Designing a minibinder against a putative rRNA methyltransferase

A binder at this site has to cover exposed aromatic and aliphatic side chains while accommodating the charged ones among them. Burying hydrocarbon is generally favorable, but taking water away from a charge is costly unless a partner replaces it. The target is the putative ribosomal RNA large subunit methyltransferase H from Thermoplasmata, possibly a single domain of it. Every structure and outcome here is predicted, and none is measured.

Target sequence: MLKIVCRGKMKEHFYRNAEEEYRKRIEKFIPIEITERDAAAHHRCTYHIYLDERGEEMDSRSFSHLLKELLLHHKTICFFIGGWEGFTERERERADRILSLSKMTFPYQLCRVVLLEQIYRALTMIKGISYQK

Starting binder, 74 residues: SEDEDKAASDAIAVLIIIALVTGRQEYKDAVKEYRKSAKGDMKKIFKQAVKDAKKEAKEEGLPVPASLDLDDDN

In silico complex, binder last:
Amino acid sequence: MLKIVCRGKMKEHFYRNAEEEYRKRIEKFIPIEITERDAAAHHRCTYHIYLDERGEEMDSRSFSHLLKELLLHHKTICFFIGGWEGFTERERERADRILSLSKMTFPYQLCRVVLLEQIYRALTMIKGISYQK
Amino acid sequence: SEDEDKAASDAIAVLIIIALVTGRQEYKDAVKEYRKSAKGDMKKIFKQAVKDAKKEAKEEGLPVPASLDLDDDN
């Protein structure tokens, strides 16, 4: 399963609606949970991906290959989205991988939707189906 | 349902914002594919999504080109 662990709130209906649409599309491939409770010990993650602007930048094809490989070997893949303050060095040390979705800084709510869009895009590539399905 | 149409429109609108802000081809291509395949109710949903994307980008203070060049694929 996938877990998206967020250190902030989705306040505006526009972003909440968009997030829910991508979440529903992802759910057709794999169970996904989005939570705003950020304590890693409560999520039982088998693989920890931290999203950080200074992390490894990865294009959609490379991300699709990574996700495919992780789904073969891990039961619970967790994505951690930090708030405005980012992650501490101790938190970054808990990561199995630190990724950057873009070198551009997105507002927090947009960043959450970008992650879900990228996961959905990766899953469509893995399954060989059209993006809009 | 109206709720499903709104969710679809908002998802497209976010994709448009990402395409405009980043200029990345993968997002531009995804937006063009939505526009190209839009028929009937989906055309109305896409038009609303363009409108909402412009409004939301302005409210967030995001850099958006003065012209939204989405008509050249029609």

The binder's first helix lies along target residues including Phe14, Ala18, Leu110 and Val114. Its second helix reaches target Ser60, Gln118 and Gln132, and its third sits by target Glu12 and Tyr15. Mutations always refer to the binder, and each mutant is built from and compared with the running best, initially the starting design.

E56Q changes a third-helix glutamate that rests on target Phe14 and Tyr15, close to Glu12. Predicted binding improves, and the mutation is kept. Gln56 stays on Phe14 and hydrogen bonds to Glu12, while binder Val14 picks up target Tyr15. The amide probably helps by replacing acid-to-acid repulsion with a hydrogen bond donor of similar size.

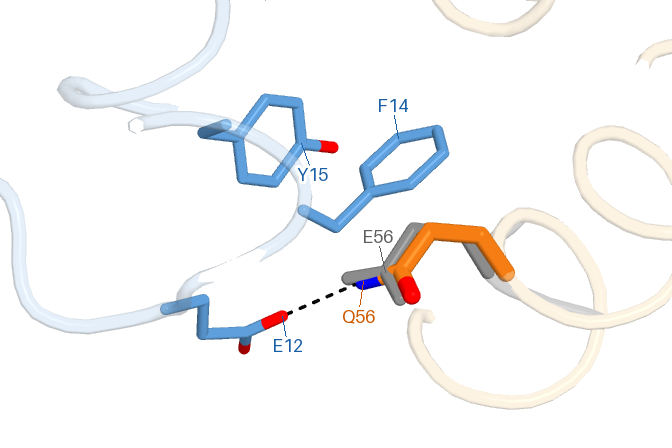
E56Q beside target Glu12, Phe14 and Tyr15, with the old side chain gray, the new one orange and target residues blue. Each close-up shows one of several predicted models, with close polar atoms joined by dashes; the description keeps to bonds found in a majority of the models.

E26Q makes the same swap in the second helix, where Glu26 hydrogen bonds to target Ser60 and, through the backbone, to Arg121. The variant shows a predicted loss in affinity and is dropped. Gln26 only grazes these residues, Asp59 and Gln118. A carboxylate may be the better acceptor here, especially beside an arginine.

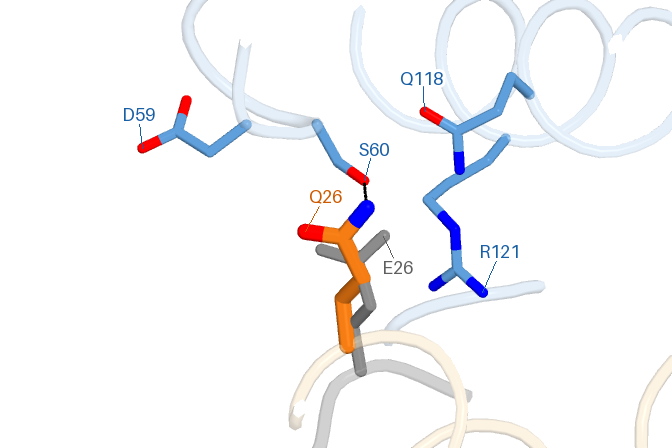
E26Q with target Asp59, Ser60, Gln118 and Arg121.

L15Q puts an amide in place of a first-helix leucine lying against target Glu117. The mutant is predicted to perform worse than the running best, so leucine stays. Gln15 contacts target Tyr131 instead, and binder Tyr34 loses its hydrogen bond to target Arg25. Leucine plausibly fits better against the hydrocarbon stem of Glu117.

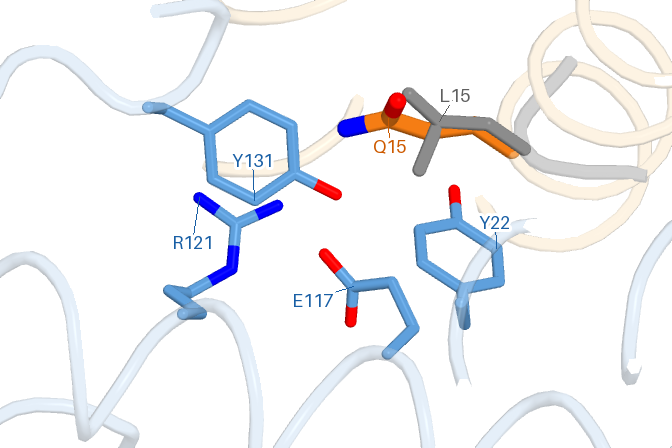
L15Q with target Tyr22, Glu117, Arg121 and Tyr131.

L15Y replaces the same leucine, next to target Glu117, with an aromatic ring. Modelled binding worsens, and the mutant is set aside. The new tyrosine hydrogen bonds to target Arg121 but leaves Glu117, and binder Tyr34 loses target Arg25 and Gln132. One added hydrogen bond apparently cannot repay the disturbed fit.

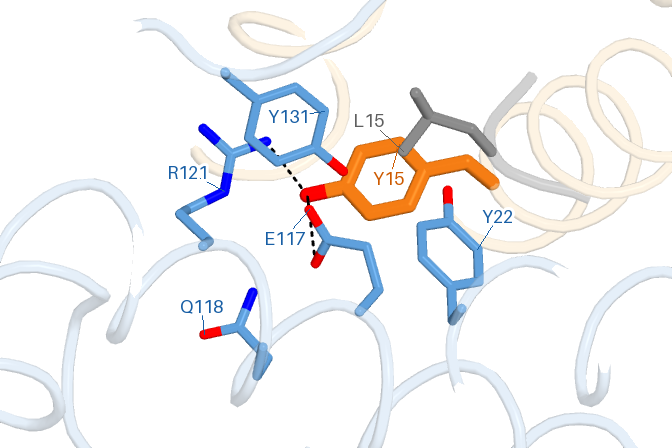
L15Y with target Tyr22, Glu117, Gln118, Arg121 and Tyr131.

D3E and D52A come together. First-helix Asp3 has no lasting target contact, and third-helix Asp52 just brushes target Phe14. The pair gives a computed gain in affinity, and both carry forward. Contacts are essentially unchanged and do not explain it. Both new residues favor helices more than aspartate does, which might matter, but neither can be credited alone.

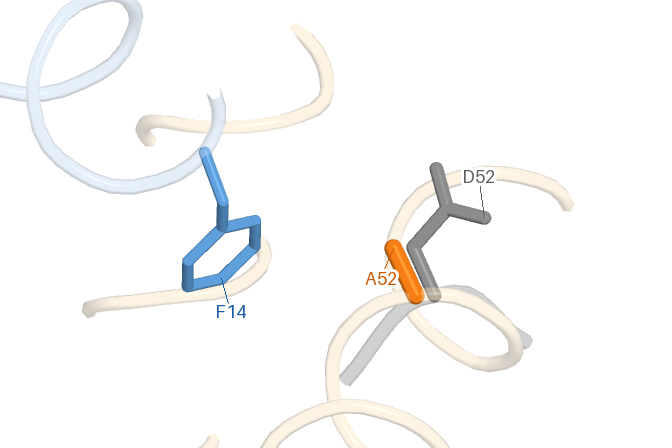
D52A beside target Phe14.

L15A shortens the leucine, which now touches both Glu117 and Tyr131 of the target. The mutant is predicted to perform far worse than the running best and is discarded. Ala15 scarcely reaches target Tyr22, and binder Arg24 loses its salt bridge to target Glu57. A methyl group probably leaves this space underfilled.

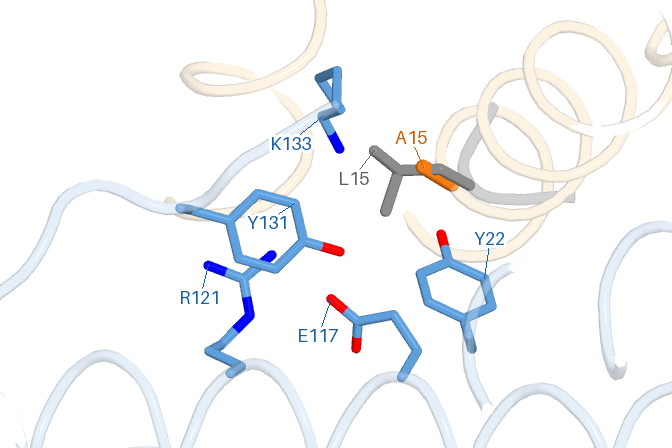
L15A with target Tyr22, Glu117, Arg121, Tyr131 and Lys133.

E59K reverses the charge of a third-helix residue with no stable target contact. Binding is predicted to improve, and the mutant becomes the running best. Lys59 forms a salt bridge with target Glu12. As with E56Q, making the binder less negative near this acid is a likely benefit.

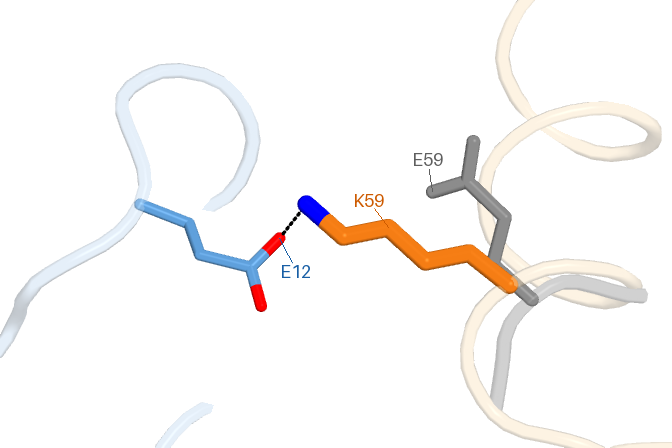
E59K beside target Glu12.

K59A with E60D removes that lysine's bridge to target Glu12 and shortens Glu60, which sits near Glu12 and both touches and hydrogen bonds to target Tyr15. Predicted affinity is about unchanged, and neither mutation is adopted. Ala59 makes no lasting contact, while Asp60 keeps the hydrogen bond but loses the packing. The salt bridge may matter less than removing the original Glu59, although the two mutations could offset each other.

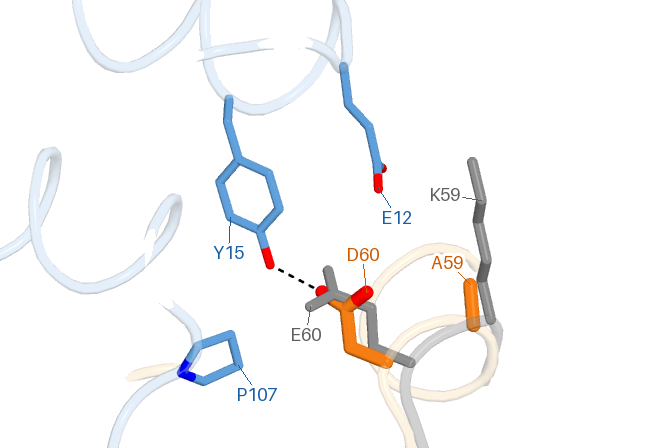
K59A and E60D with target Glu12, Tyr15 and Pro107.

A11I enlarges a first-helix alanine that contacts target Glu21 and Tyr22, with a backbone hydrogen bond to the latter. The mutant performs better than the running best in the prediction and replaces it. Ile11 keeps both neighbors without the hydrogen bond. Binder Ala7 gains target Glu21 and binder Val21 gains target Leu110, while binder Asp10 releases target Phe14 and Asn17. The larger side chain probably covers more surface and reseats the helix.

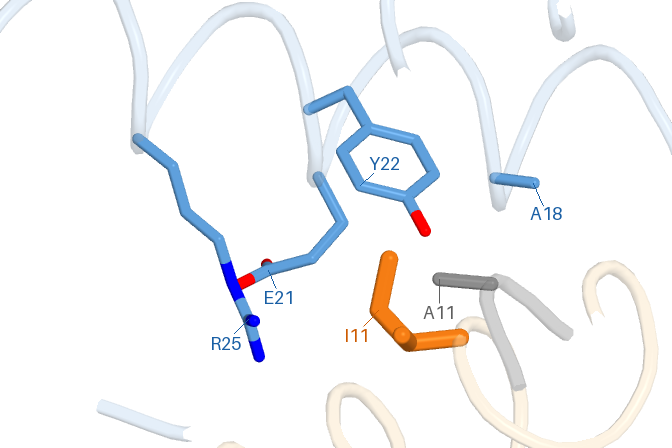
A11I with target Ala18, Glu21, Tyr22 and Arg25.

K6Q neutralizes a first-helix lysine in glancing contact with target Asn17. Predicted binding holds, and the running best stands. Gln6 has no persistent partner, which suggests that this peripheral position contributes little.

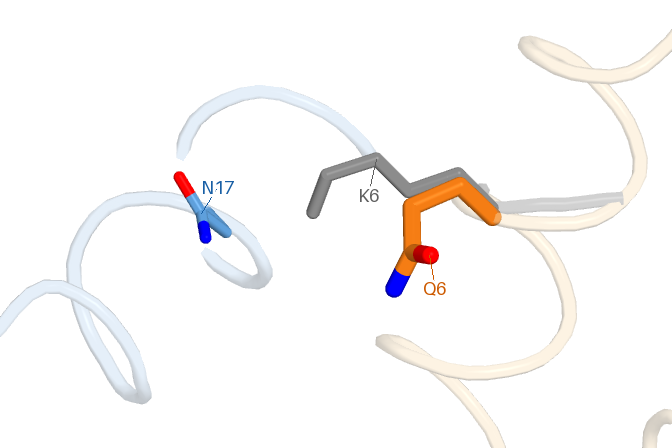
K6Q beside target Asn17.

E60F substitutes a hydrophobic ring for the glutamate that touches and hydrogen bonds to target Tyr15. The variant shows a large predicted loss in affinity and is dropped. Phe60 settles on target Pro107 and Leu110, while binder Val14 loses target Tyr15 and binder Glu26 loses its bond to target Gln118. Glutamate and aspartate can both accept a hydrogen bond from Tyr15, whereas the ring cannot and seems to shift the binder.

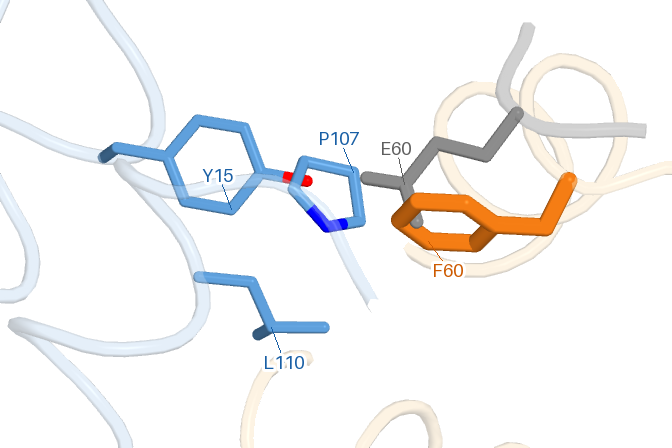
E60F with target Tyr15, Pro107 and Leu110, the old binder laid onto the new pose.

Y34E and Q56Y alter second-helix Tyr34, which leans on target Gln132, and Gln56, which leans on target Phe14. This mutant is predicted to fare far worse than the running best and is not kept. Glu34 forms a salt bridge with target Arg25, and Tyr56 contacts target Glu12, Phe14 and Tyr15, hydrogen bonding to the last. However, binder Ala7, Leu15 and Val21 each lose a contact. The local gains may come at the first helix's expense, though the cost cannot be assigned to either mutation.

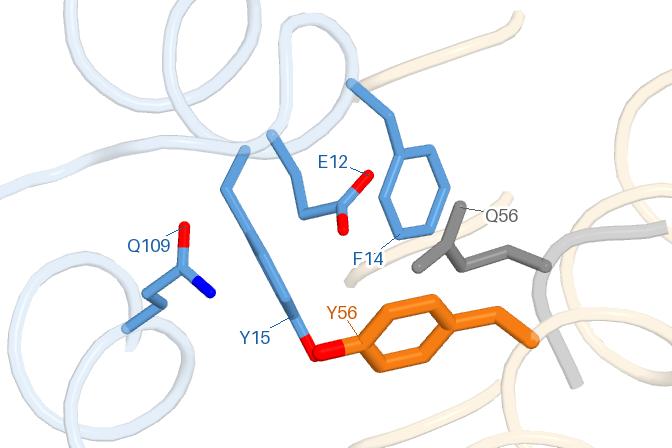
Q56Y with target Glu12, Phe14, Tyr15 and Gln109.

S37N lengthens a second-helix serine that only skims target Gln132. Modelled binding holds, so serine stays. Asn37 hydrogen bonds to Gln132, and binder Tyr34 gains target Tyr131. A bond at the edge of the interface may be worth little more than the bonds to water it replaces.

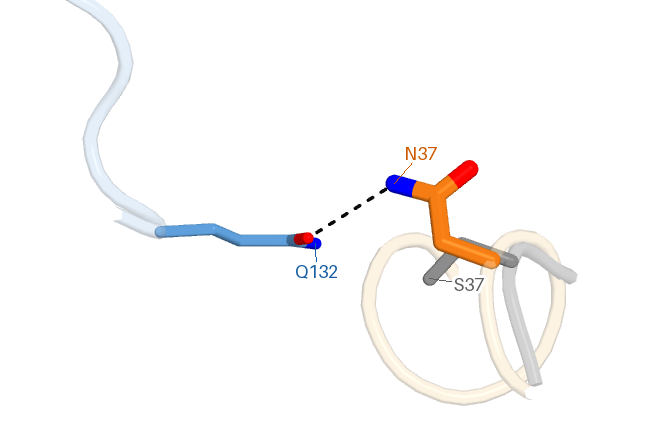
S37N beside target Gln132.

A7D with L15M changes two first-helix residues, Ala7 against target Glu21 and Leu15 against target Glu117. The computed result is a large loss in affinity, and both are discarded. Asp7 has no steady partner, Met15 only brushes target Tyr22 and Tyr131, and binder Val14 loses target Val113. Repulsion from Glu21 and a poorer fit at position 15 are both plausible, and this mutant cannot separate them.

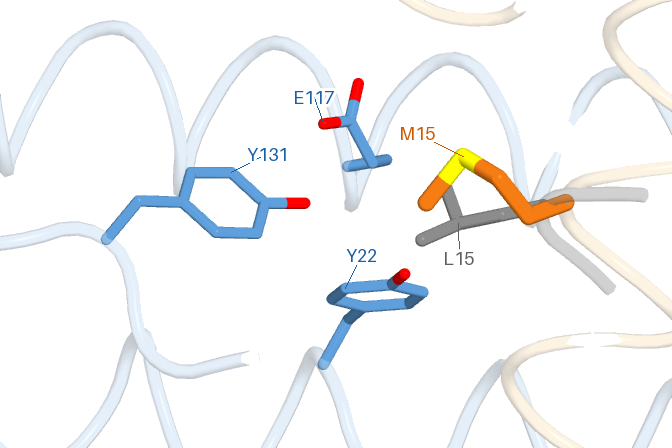
L15M with target Tyr22, Glu117 and Tyr131.

Q56E restores the original glutamate where Gln56 rests on target Phe14. The mutant is predicted to do far worse than the running best and is dropped. No reliable binding arrangement emerges, so its contacts are unknown. Renewed repulsion from target Glu12 would agree with the E56Q result, but does not explain why a residue tolerated at the start now costs so much.

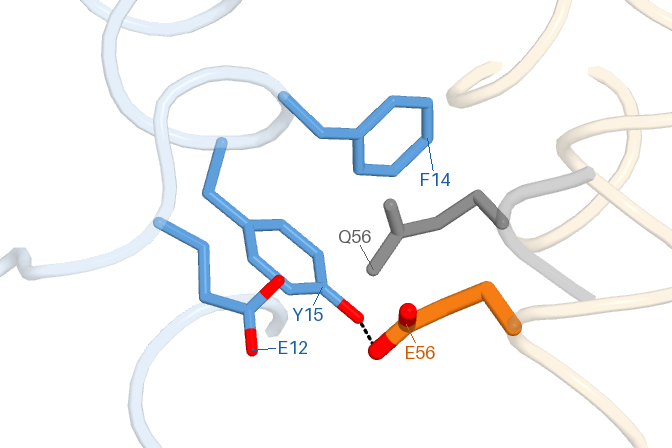
Q56E with target Glu12, Phe14 and Tyr15.

T22Y enlarges a first-helix threonine in contact with target Phe106. Predicted binding worsens sharply, and threonine stays. The mutant cannot be placed on the target with confidence. There may simply be too little room for a tyrosine ring.

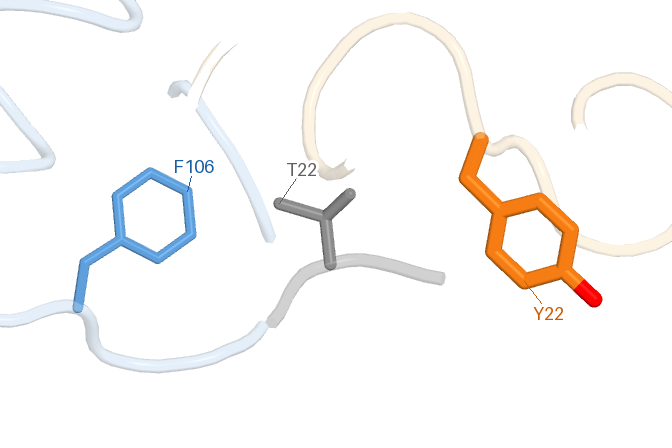
T22Y beside target Phe106, the mutant laid onto the earlier design's pose.

V14E introduces a charge at a first-helix valine surrounded by target Phe14, Tyr15, Ala18 and Val113. The variant shows a large predicted loss in affinity and is set aside. Its position on the target is also uncertain. A carboxylate here would probably shed its water with no positive partner to compensate.

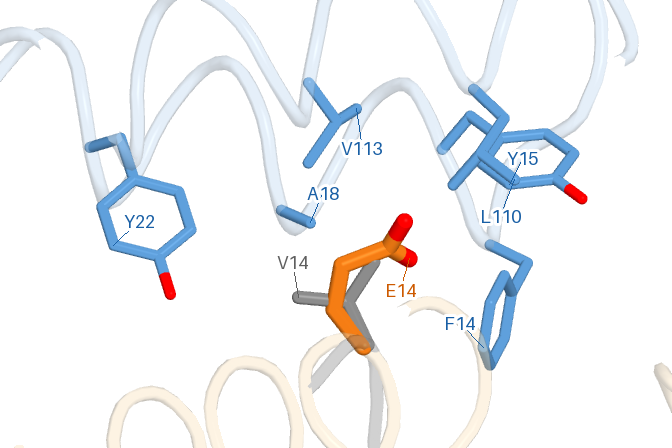
V14E with target Phe14, Tyr15, Ala18, Tyr22, Leu110 and Val113.

Y27V shrinks a second-helix tyrosine that lies on target Glu117 and hydrogen bonds to both Glu117 and Gln118. The mutant is predicted to perform far worse than the running best, which is retained. Val27 hardly reaches target Glu117 and Arg121, and binder Glu26 also loses its bond to Gln118. Valine lacks both the reach and the hydroxyl that appear to hold this polar cluster together.

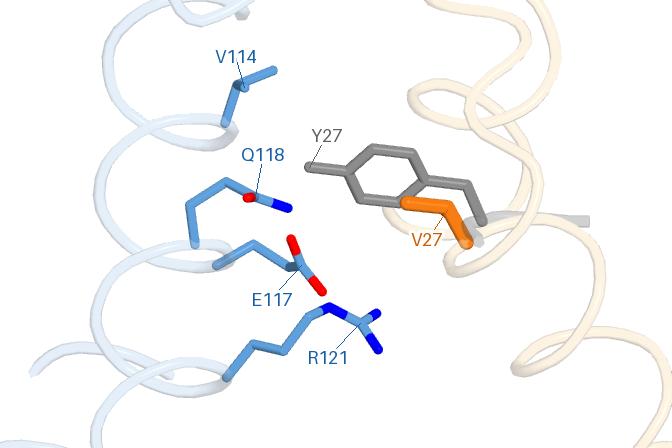
Y27V with target Val114, Glu117, Gln118 and Arg121.

The best design overall carries D3E, A11I, D52A, E56Q and E59K. It has a confidently modelled interface and is predicted to bind far better than the starting design.

Final binder: SEEEDKAASDIIAVLIIIALVTGRQEYKDAVKEYRKSAKGDMKKIFKQAVKAAKKQAKKEGLPVPASLDLDDDN

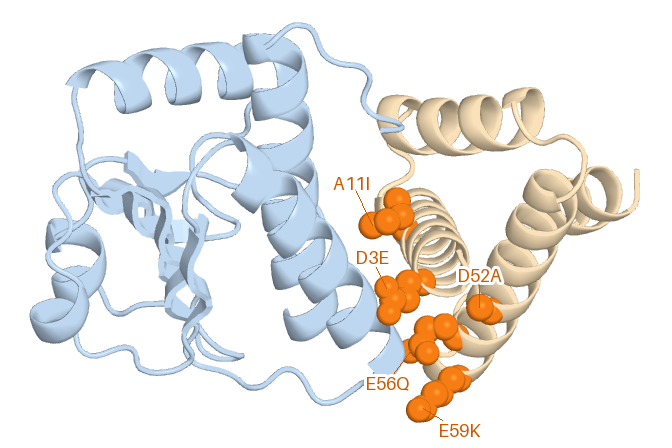
The final complex, with the target pale blue, the binder pale orange and side chains that differ from the start as orange spheres.

For this target, the predictions favor an aliphatic face on the binder's first helix. Ile11 covers target Glu21 and Tyr22, Val14 sits among target Phe14, Tyr15, Ala18 and Val113, and Leu15 lies on target Glu117. Binder Ile17, Ile18 and Val21 extend this face over target Leu110, Val114 and Phe106, though they are not varied here.

Around that core, the predictions favor specific polar partners: binder Tyr27 for target Glu117 and Gln118, binder Glu26 near target Ser60 and Arg121, and a hydrogen bond acceptor at binder position 60 for target Tyr15. Near target Glu12, they prefer a neutral amide at binder position 56 and lysine over glutamate at 59. Binder positions 6 and 37 tolerate the polar swaps tried.

They disfavor acids at binder positions 14 and 56, bulky rings at 22 and 60, a small side chain at 27, and every tested replacement of Leu15. New contacts that disturb the existing fit are generally predicted to be a poor trade.